# An antibody against a molybdate transport regulator

A lone proline in a run of glycines marks this site on the molybdate transport system regulatory protein from Alphaproteobacteria. The binder is an antibody Fv.

Target sequence: MIGPGKAELLERIDRCGSIAAAGREMRMSYKRAWQLIGTLNSMFRDPVVDSTRGGPGGGGAALTETGKKVLELYRAFEADAAQAGAARLDTMRAMLVDIPEGK

Starting design: VH: EVQLVESGGGVVQPGGSLRLSCVASGFTLSRYGINWVRQAPGKGLEWVAFVSHVRGKKYYAESVRGRFTISRDDSKNTVFLQMDSLRPEDTAIYYCAKLYSIISGRSSEDTIPHWGQGTLVTVSS VL: QSALTQPASVSGSPGQSITISCTGTTSDLNDDSFVSWYQQHPGKAPKAIIFDDDKRASGISNRFSGSKFGNTASLTISGLQAEDEADYYCAAYGSSDTYLFGGGTKVTVL

Here is the predicted structure of the unmutated complex.
Amino acid sequence: MIGPGKAELLERIDRCGSIAAAGREMRMSYKRAWQLIGTLNSMFRDPVVDSTRGGPGGGGAALTETGKKVLELYRAFEADAAQAGAARLDTMRAMLVDIPEGK
Amino acid sequence: EVQLVESGGGVVQPGGSLRLSCVASGFTLSRYGINWVRQAPGKGLEWVAFVSHVRGKKYYAESVRGRFTISRDDSKNTVFLQMDSLRPEDTAIYYCAKLYSIISGRSSEDTIPHWGQGTLVTVSS
Amino acid sequence: QSALTQPASVSGSPGQSITISCTGTTSDLNDDSFVSWYQQHPGKAPKAIIFDDDKRASGISNRFSGSKFGNTASLTISGLQAEDEADYYCAAYGSSDTYLFGGGTKVTVL
């Protein structure tokens, strides 16, 4: 299952067009970003990122159609979970101790 | 069969301009970034410029920044190098190259690096 | 002019192993960089032999191996053969806005 970190990486790749730029925005090393993309591409029947090496800025990267769908589904799941849990989270917030500003 | 073929080289005076072309065949250029790399006579390889397949992002060596412009036309499967304000030190064989392999899920031909055969640019009076 | 330092020449006899070094500054070649190696015979275009530090390009003999430690990458050619006589270039790339070549090493087979 992908998590918020991998979903954020996909989002930033989609916006930036490169793994290197996406990694910098997340304060993640270039090689760690590549490792996460390799994991993501192995998790699904089709790759989620098309990428190149051998160019500046990490070459170039784009989400595949599968990658776009995976990201769409994950963000929809997050929204659904947040909505379904809202009343329970509100109840829990009411149970928290008050913390005065400036403590 | 994957091929990259450069053209547009020639002899030009200092301060002149040339436009190089790199035509790809046997694969669709729109999914790949392309480098220009040059080699002065008897010298080593020097990276010149790169254009990404993603939104056409462009990168230049400091020695050519402001004088050279890389571009791509994916409908013609072609990358260009516009060279302006040419200097004698720009004299070289210019190669275009697909210099990398791509992570899994692509055909093996997509991961094979290729260099063109090069085109000679001579800048002399 | 090159950001990466290679020896100008290396020689060996047939059957021997030779190693070509490629060293950069921390900003030019580090653990977060990828290194490729290219072979160029006289009058020919360069050909990729190693990419991503230690991976052989398609069709390249397992006599060629690459490694990287710290700020230095190495290309090793084992079982040296006459056709290995060529110029060899390292290149470093990664998150930076540049692509860097070494100065080249002429390999001579004695």

Numbering is sequential along each chain. Antibody residues carry VH or VL, and unprefixed residues are the target's. The structures and binding effects are computational estimates that experiments would have to confirm.

At the start, both chains surround the loop from Thr52 to Gly60, with several aromatic rings against its Pro56. CDR-L1 meets the helix bearing Tyr30, Lys31 and Trp34. Each round makes one swap in the working design, the best so far, and is compared with it.

## CDR-L1 and the base of CDR-H3

Q: What does VL Phe34Val do in CDR-L1?

A: It is expected to reduce affinity, so phenylalanine stays. The ring lies against Tyr30, Lys31, Trp34 and Arg53, and valine may be too short to span that space. The variant cannot be placed reliably, so its contacts are unknown.

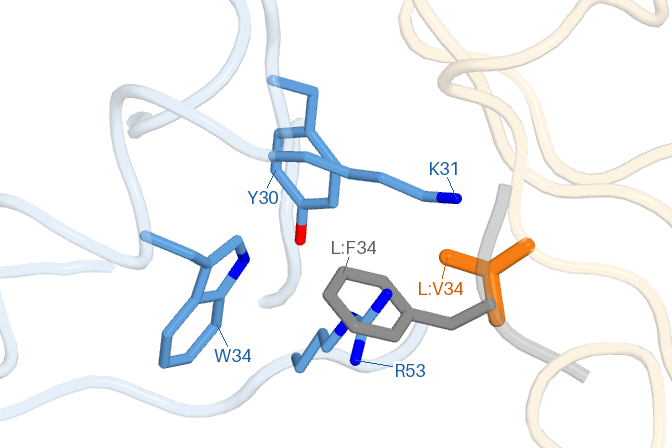
VL Phe34Val near Tyr30, Lys31, Trp34 and Arg53, with the old side chain gray, the new one orange and target residues blue. Each close-up shows one of several predicted models, with close polar atoms joined by dashes; the description keeps to bonds found in a majority of the models.

Q: How does VH Leu99Val fare at the base of CDR-H3?

A: This swap is expected to enhance affinity and enters the working design. Leucine only grazes Arg53 and Gly54, whereas valine nestles against Thr52 and Gly54. VH Ile102 also reaches Trp34, though VL Asp53 loses its salt bridge to Lys31. The shorter side chain probably lets the target loop sit more snugly.

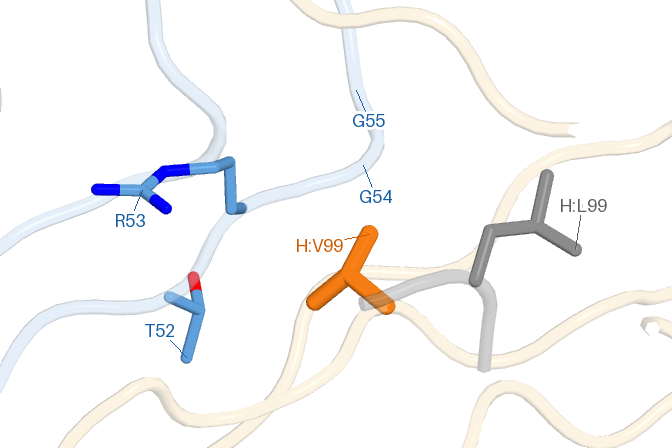
VH Leu99Val beside Thr52, Arg53, Gly54 and Gly55.

Q: What about VH Val99Trp at the same position?

A: A large reduction in affinity is expected, and valine remains. No dependable model of the complex emerges. Where valine fits against Thr52 and Gly54, the bulky indole probably has no room.

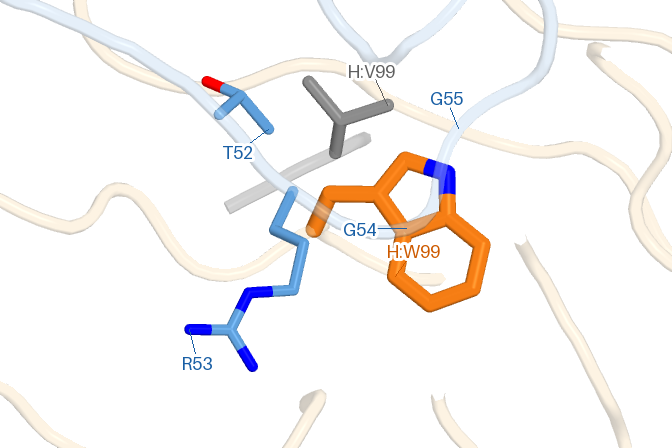
VH Val99Trp beside Thr52, Arg53, Gly54 and Gly55.

Q: What follows from VL Asp32Gln in CDR-L1?

A: Affinity is expected to stay about level, and the swap is not kept. Aspartate touches Tyr30 and hydrogen-bonds to the Lys31 backbone, while glutamine bonds to Ser29 instead. VH Ser104 gains hydrogen bonds to Trp34, but VL Phe34 loses touch with Trp34 and VL Gly94 with Gly57. The changes seem to cancel.

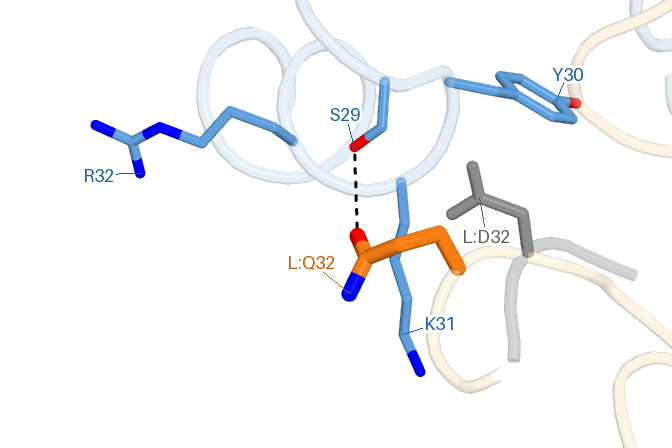
VL Asp32Gln near Ser29, Tyr30, Lys31 and Arg32.

## Along CDR-H3

Q: What happens with VH Ser101Leu?

A: No real change in affinity is expected, so serine stays. Both side chains merely brush the stretch from Asp50 to Thr52, and VH Tyr32 loses contact with Thr52. The extra hydrocarbon apparently finds no pocket to fill.

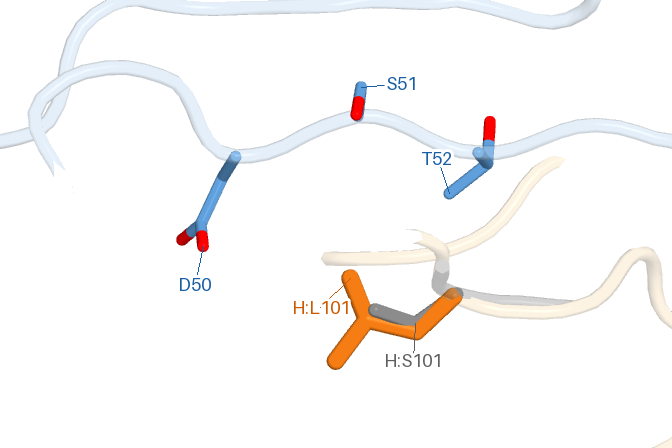
VH Ser101Leu near Asp50, Ser51 and Thr52.

Q: And VH Ser104Ala, further along the loop?

A: Enhanced affinity is expected, and alanine joins the working design. Serine has no consistent partner, but alanine rests against Trp34 and Ile37 while its backbone hydrogen-bonds to Asn41. VH Arg106 gains bonds to the Asn41 and Phe44 backbones, although some tyrosine contacts with the target loop fade. Shedding the hydroxyl probably lets CDR-H3 settle onto this nonpolar patch of helix.

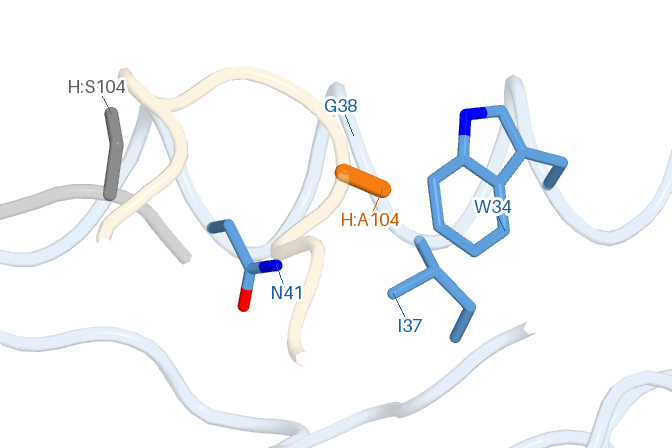
VH Ser104Ala near Trp34, Ile37, Gly38 and Asn41, with the old binder laid onto the new pose.

## Around the target's Arg53

Q: What is the effect of VL Phe34Pro in CDR-L1?

A: Proline is expected to reduce affinity and is set aside. Of phenylalanine's contacts with Tyr30, Lys31 and Arg53, it keeps only Tyr30, and the salt bridge from VL Asp53 to Lys31, present in this working design, disappears. Like valine, proline may lack reach, and it also constrains the backbone.

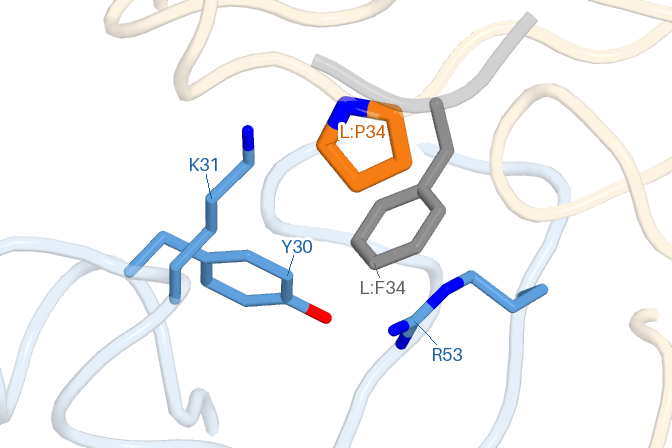
VL Phe34Pro among Tyr30, Lys31 and Arg53.

Q: How does VH Tyr100His compare in CDR-H3?

A: Affinity is expected to fall, so tyrosine is retained. Both residues lie along Arg53 and pair with its backbone, and histidine even adds a hydrogen bond there. However, VH Val99 loses Arg53 and VL Asp97 loses a salt bridge to Arg24. The larger tyrosine ring may support the surrounding fit better.

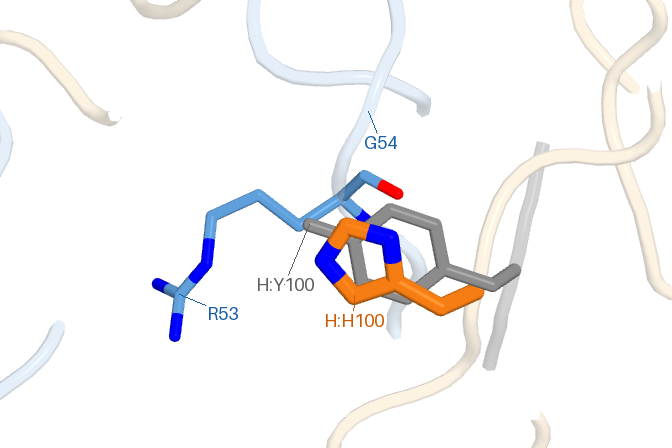
VH Tyr100His beside Arg53 and Gly54.

## The glycine-rich loop

Q: What comes of VH Tyr59Leu in CDR-H2?

A: The swap is expected to reduce affinity and is dropped. Leucine still touches Pro56, but VH Phe50 loses Gly59 and CDR-H3 loses contacts with Arg53 and Asp50, while gaining one at Gly54. Aromatic faces stack well on proline, which may explain the preference for tyrosine.

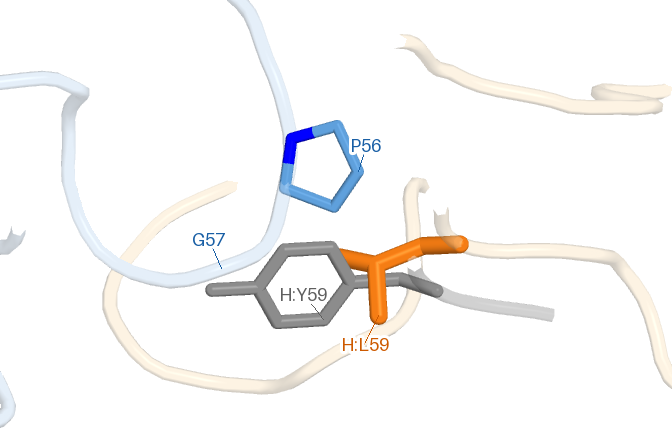
VH Tyr59Leu beside Pro56 and Gly57.

Q: What does VL Gly94Asn bring to CDR-L3?

A: Reduced affinity is expected, and glycine stays. Glycine has no lasting contact in this working design, and asparagine only skims Ala20, Tyr30 and Gly57. The contacts leave the decline unexplained, though the loop may need glycine's conformational freedom.

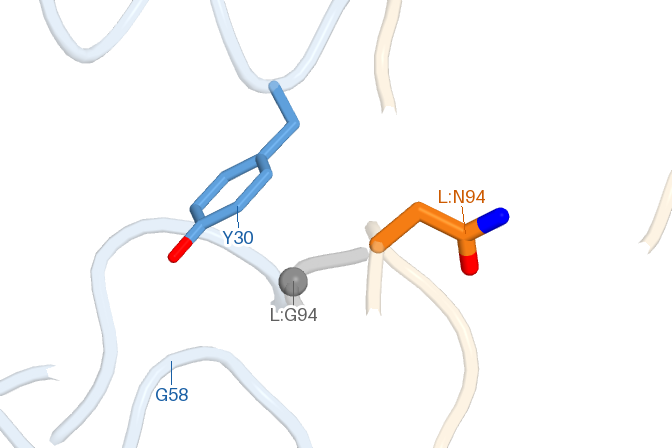
VL Gly94Asn near Tyr30 and Gly58.

Q: How does the interface take VH Phe50Arg in CDR-H2?

A: Affinity is expected to drop sharply, so phenylalanine is kept. Its ring lies against Gly55, Pro56 and Gly59, whereas the arginine variant yields no trustworthy arrangement. Glycines leave their backbone exposed, which probably suits a flat ring better than a flexible, charged chain.

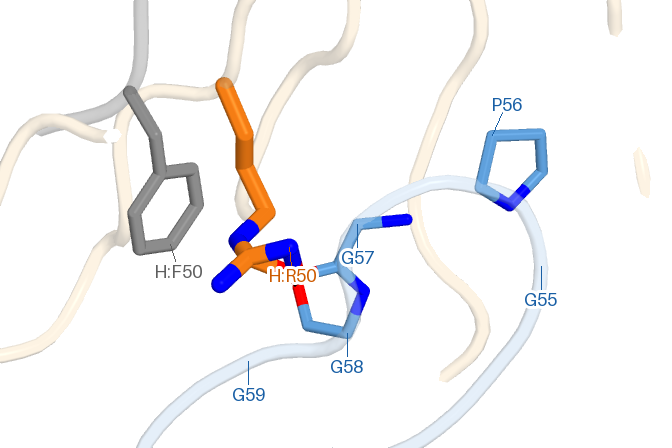
VH Phe50Arg beside the loop from Gly55 through Pro56 to Gly59.

Q: What about VH His53Asn, also in CDR-H2?

A: It is expected to reduce affinity and is not adopted. Histidine rests against Gly60, but asparagine makes only glancing contact with Gly60 and Thr52. Despite gains elsewhere, VH Phe50 loses Gly59 and VH Val54 loses Ala61. Asparagine may be too short to support this end of the loop.

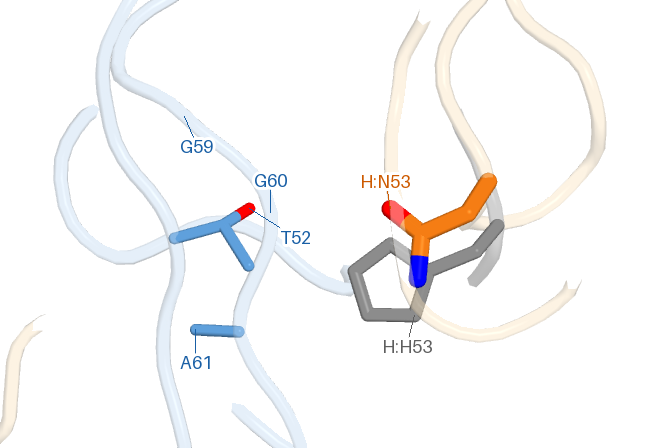
VH His53Asn near Thr52, Gly59, Gly60 and Ala61.

Q: Where does VH Val99Tyr lead in CDR-H3?

A: A steep reduction in affinity is expected, leaving valine in place. Valine now touches Thr52, Arg53 and Gly54, while tyrosine keeps only Gly54. VH Ile102 also loses Arg53, and VH Ile103 loses Asp50. Together with leucine and tryptophan, this suggests a cramped space.

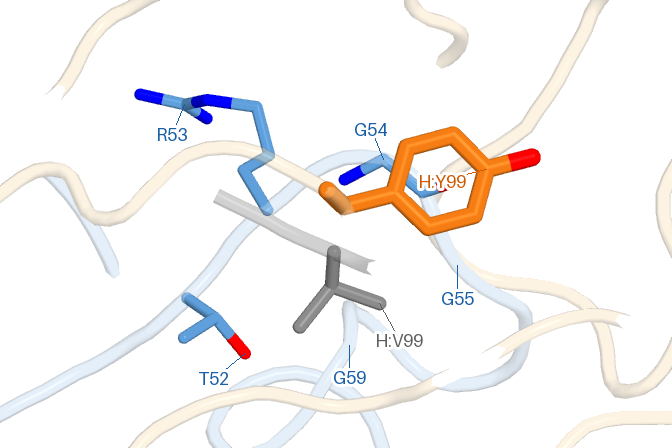
VH Val99Tyr near Thr52, Arg53, Gly54, Gly55 and Gly59.

## The loop and its flanks

Q: What does VH Ile103His do in CDR-H3?

A: Histidine is expected to reduce affinity, so isoleucine remains. Isoleucine lies against Pro47 and Asp50. Histidine hydrogen-bonds to Asp50 but gives up Pro47, and an exposed polar bond probably does not repay the lost nonpolar contact.

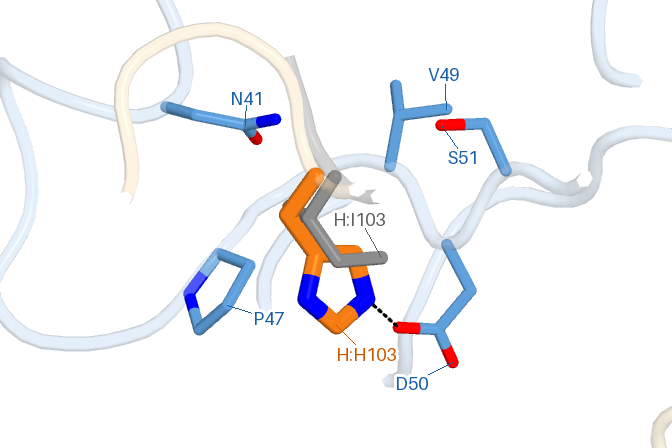
VH Ile103His near Asn41, Pro47, Val49, Asp50 and Ser51.

Q: How does VH Phe50Ile fare in CDR-H2?

A: It is expected to reduce affinity greatly and is discarded. As with arginine, the complex cannot be modelled with confidence. Isoleucine is nonpolar, so the ring's contact with Gly55, Pro56 and Gly59 seems to depend on shape as well as hydrophobicity.

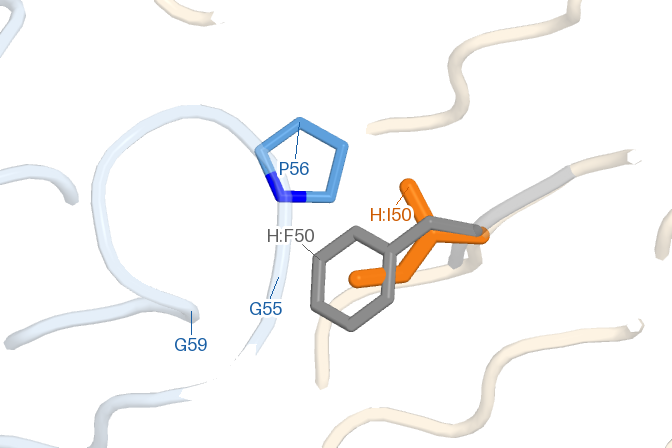
VH Phe50Ile near Gly55, Pro56 and Gly59, with the variant laid onto the earlier design's pose.

Q: What results from VL Phe34Leu in CDR-L1?

A: Leucine is expected to enhance affinity and becomes part of the working design. It keeps phenylalanine's contacts with Tyr30 and Arg53 while releasing Lys31. VH Tyr100 now meets Gly54, and VL Ser95 meets Tyr30. Leucine seems to offer the reach that valine and proline lack, with less bulk than phenylalanine.

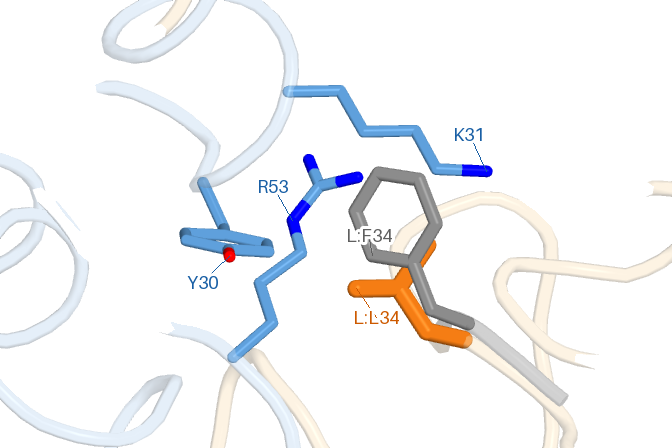
VL Phe34Leu among Tyr30, Lys31 and Arg53.

Q: And VH His53Gln in CDR-H2?

A: Essentially unchanged affinity is expected, so histidine stays. Glutamine keeps the contact with Gly60 and adds hydrogen bonds to its backbone and to Thr52, but VH Phe50 loses Gly59 and VL Ser95 loses Tyr30. Its extra length may explain why it substitutes better than asparagine.

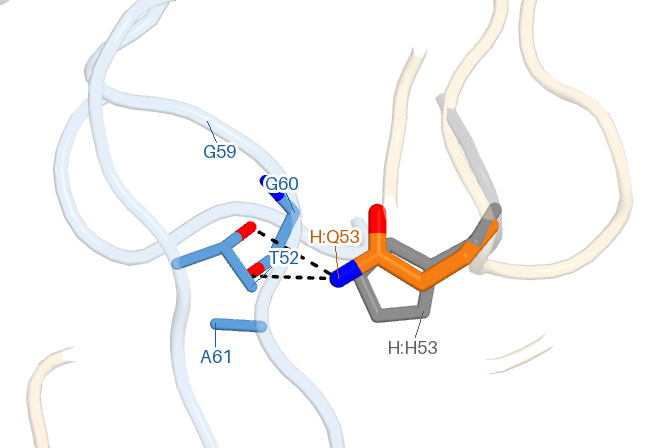
VH His53Gln near Thr52, Gly59, Gly60 and Ala61.

## The whole interface

The best design combines VH Leu99Val, VH Ser104Ala and VL Phe34Leu. It has a confidently modelled interface and is expected to bind far better than the starting design.

Final design: VH: EVQLVESGGGVVQPGGSLRLSCVASGFTLSRYGINWVRQAPGKGLEWVAFVSHVRGKKYYAESVRGRFTISRDDSKNTVFLQMDSLRPEDTAIYYCAKVYSIIAGRSSEDTIPHWGQGTLVTVSS VL: QSALTQPASVSGSPGQSITISCTGTTSDLNDDSLVSWYQQHPGKAPKAIIFDDDKRASGISNRFSGSKFGNTASLTISGLQAEDEADYYCAAYGSSDTYLFGGGTKVTVL

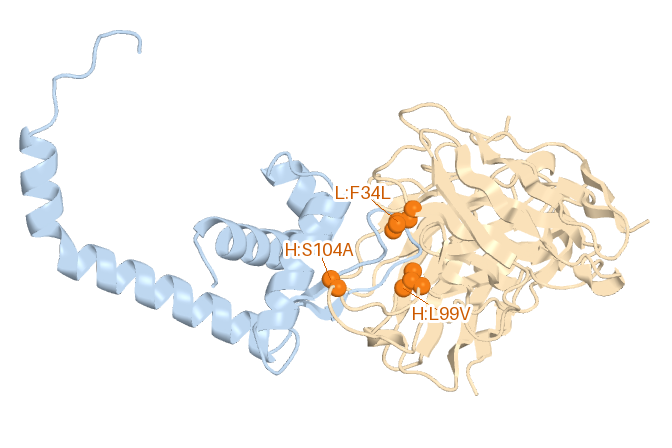
The final complex, with the target pale blue, the binder pale orange and the side chains changed from the start as orange spheres.

The predictions favor aromatic rings around the glycine-rich loop: VH Phe50 above all, VH Tyr59 against Pro56 and VH Tyr100 along Arg53. Beside them, they favor well-sized nonpolar side chains: compact valine at VH 99, alanine at VH 104 against Trp34 and Ile37, isoleucine at VH 103 against Pro47, and leucine at VL 34 between Tyr30 and Arg53. Histidine or glutamine serves at VH 53, and glycine at VL 94. Salt bridges from VH Arg31 to Asp50, VL Asp52 to Arg53, VL Asp53 to Lys31 and VL Asp97 to Arg24 complete the model, though no swap tests them directly.

The predictions argue against bulk at VH 99, short side chains at VL 34 or VH 53, and removing the rings around Pro56. They also discourage giving up a close fit for an extra hydrogen bond.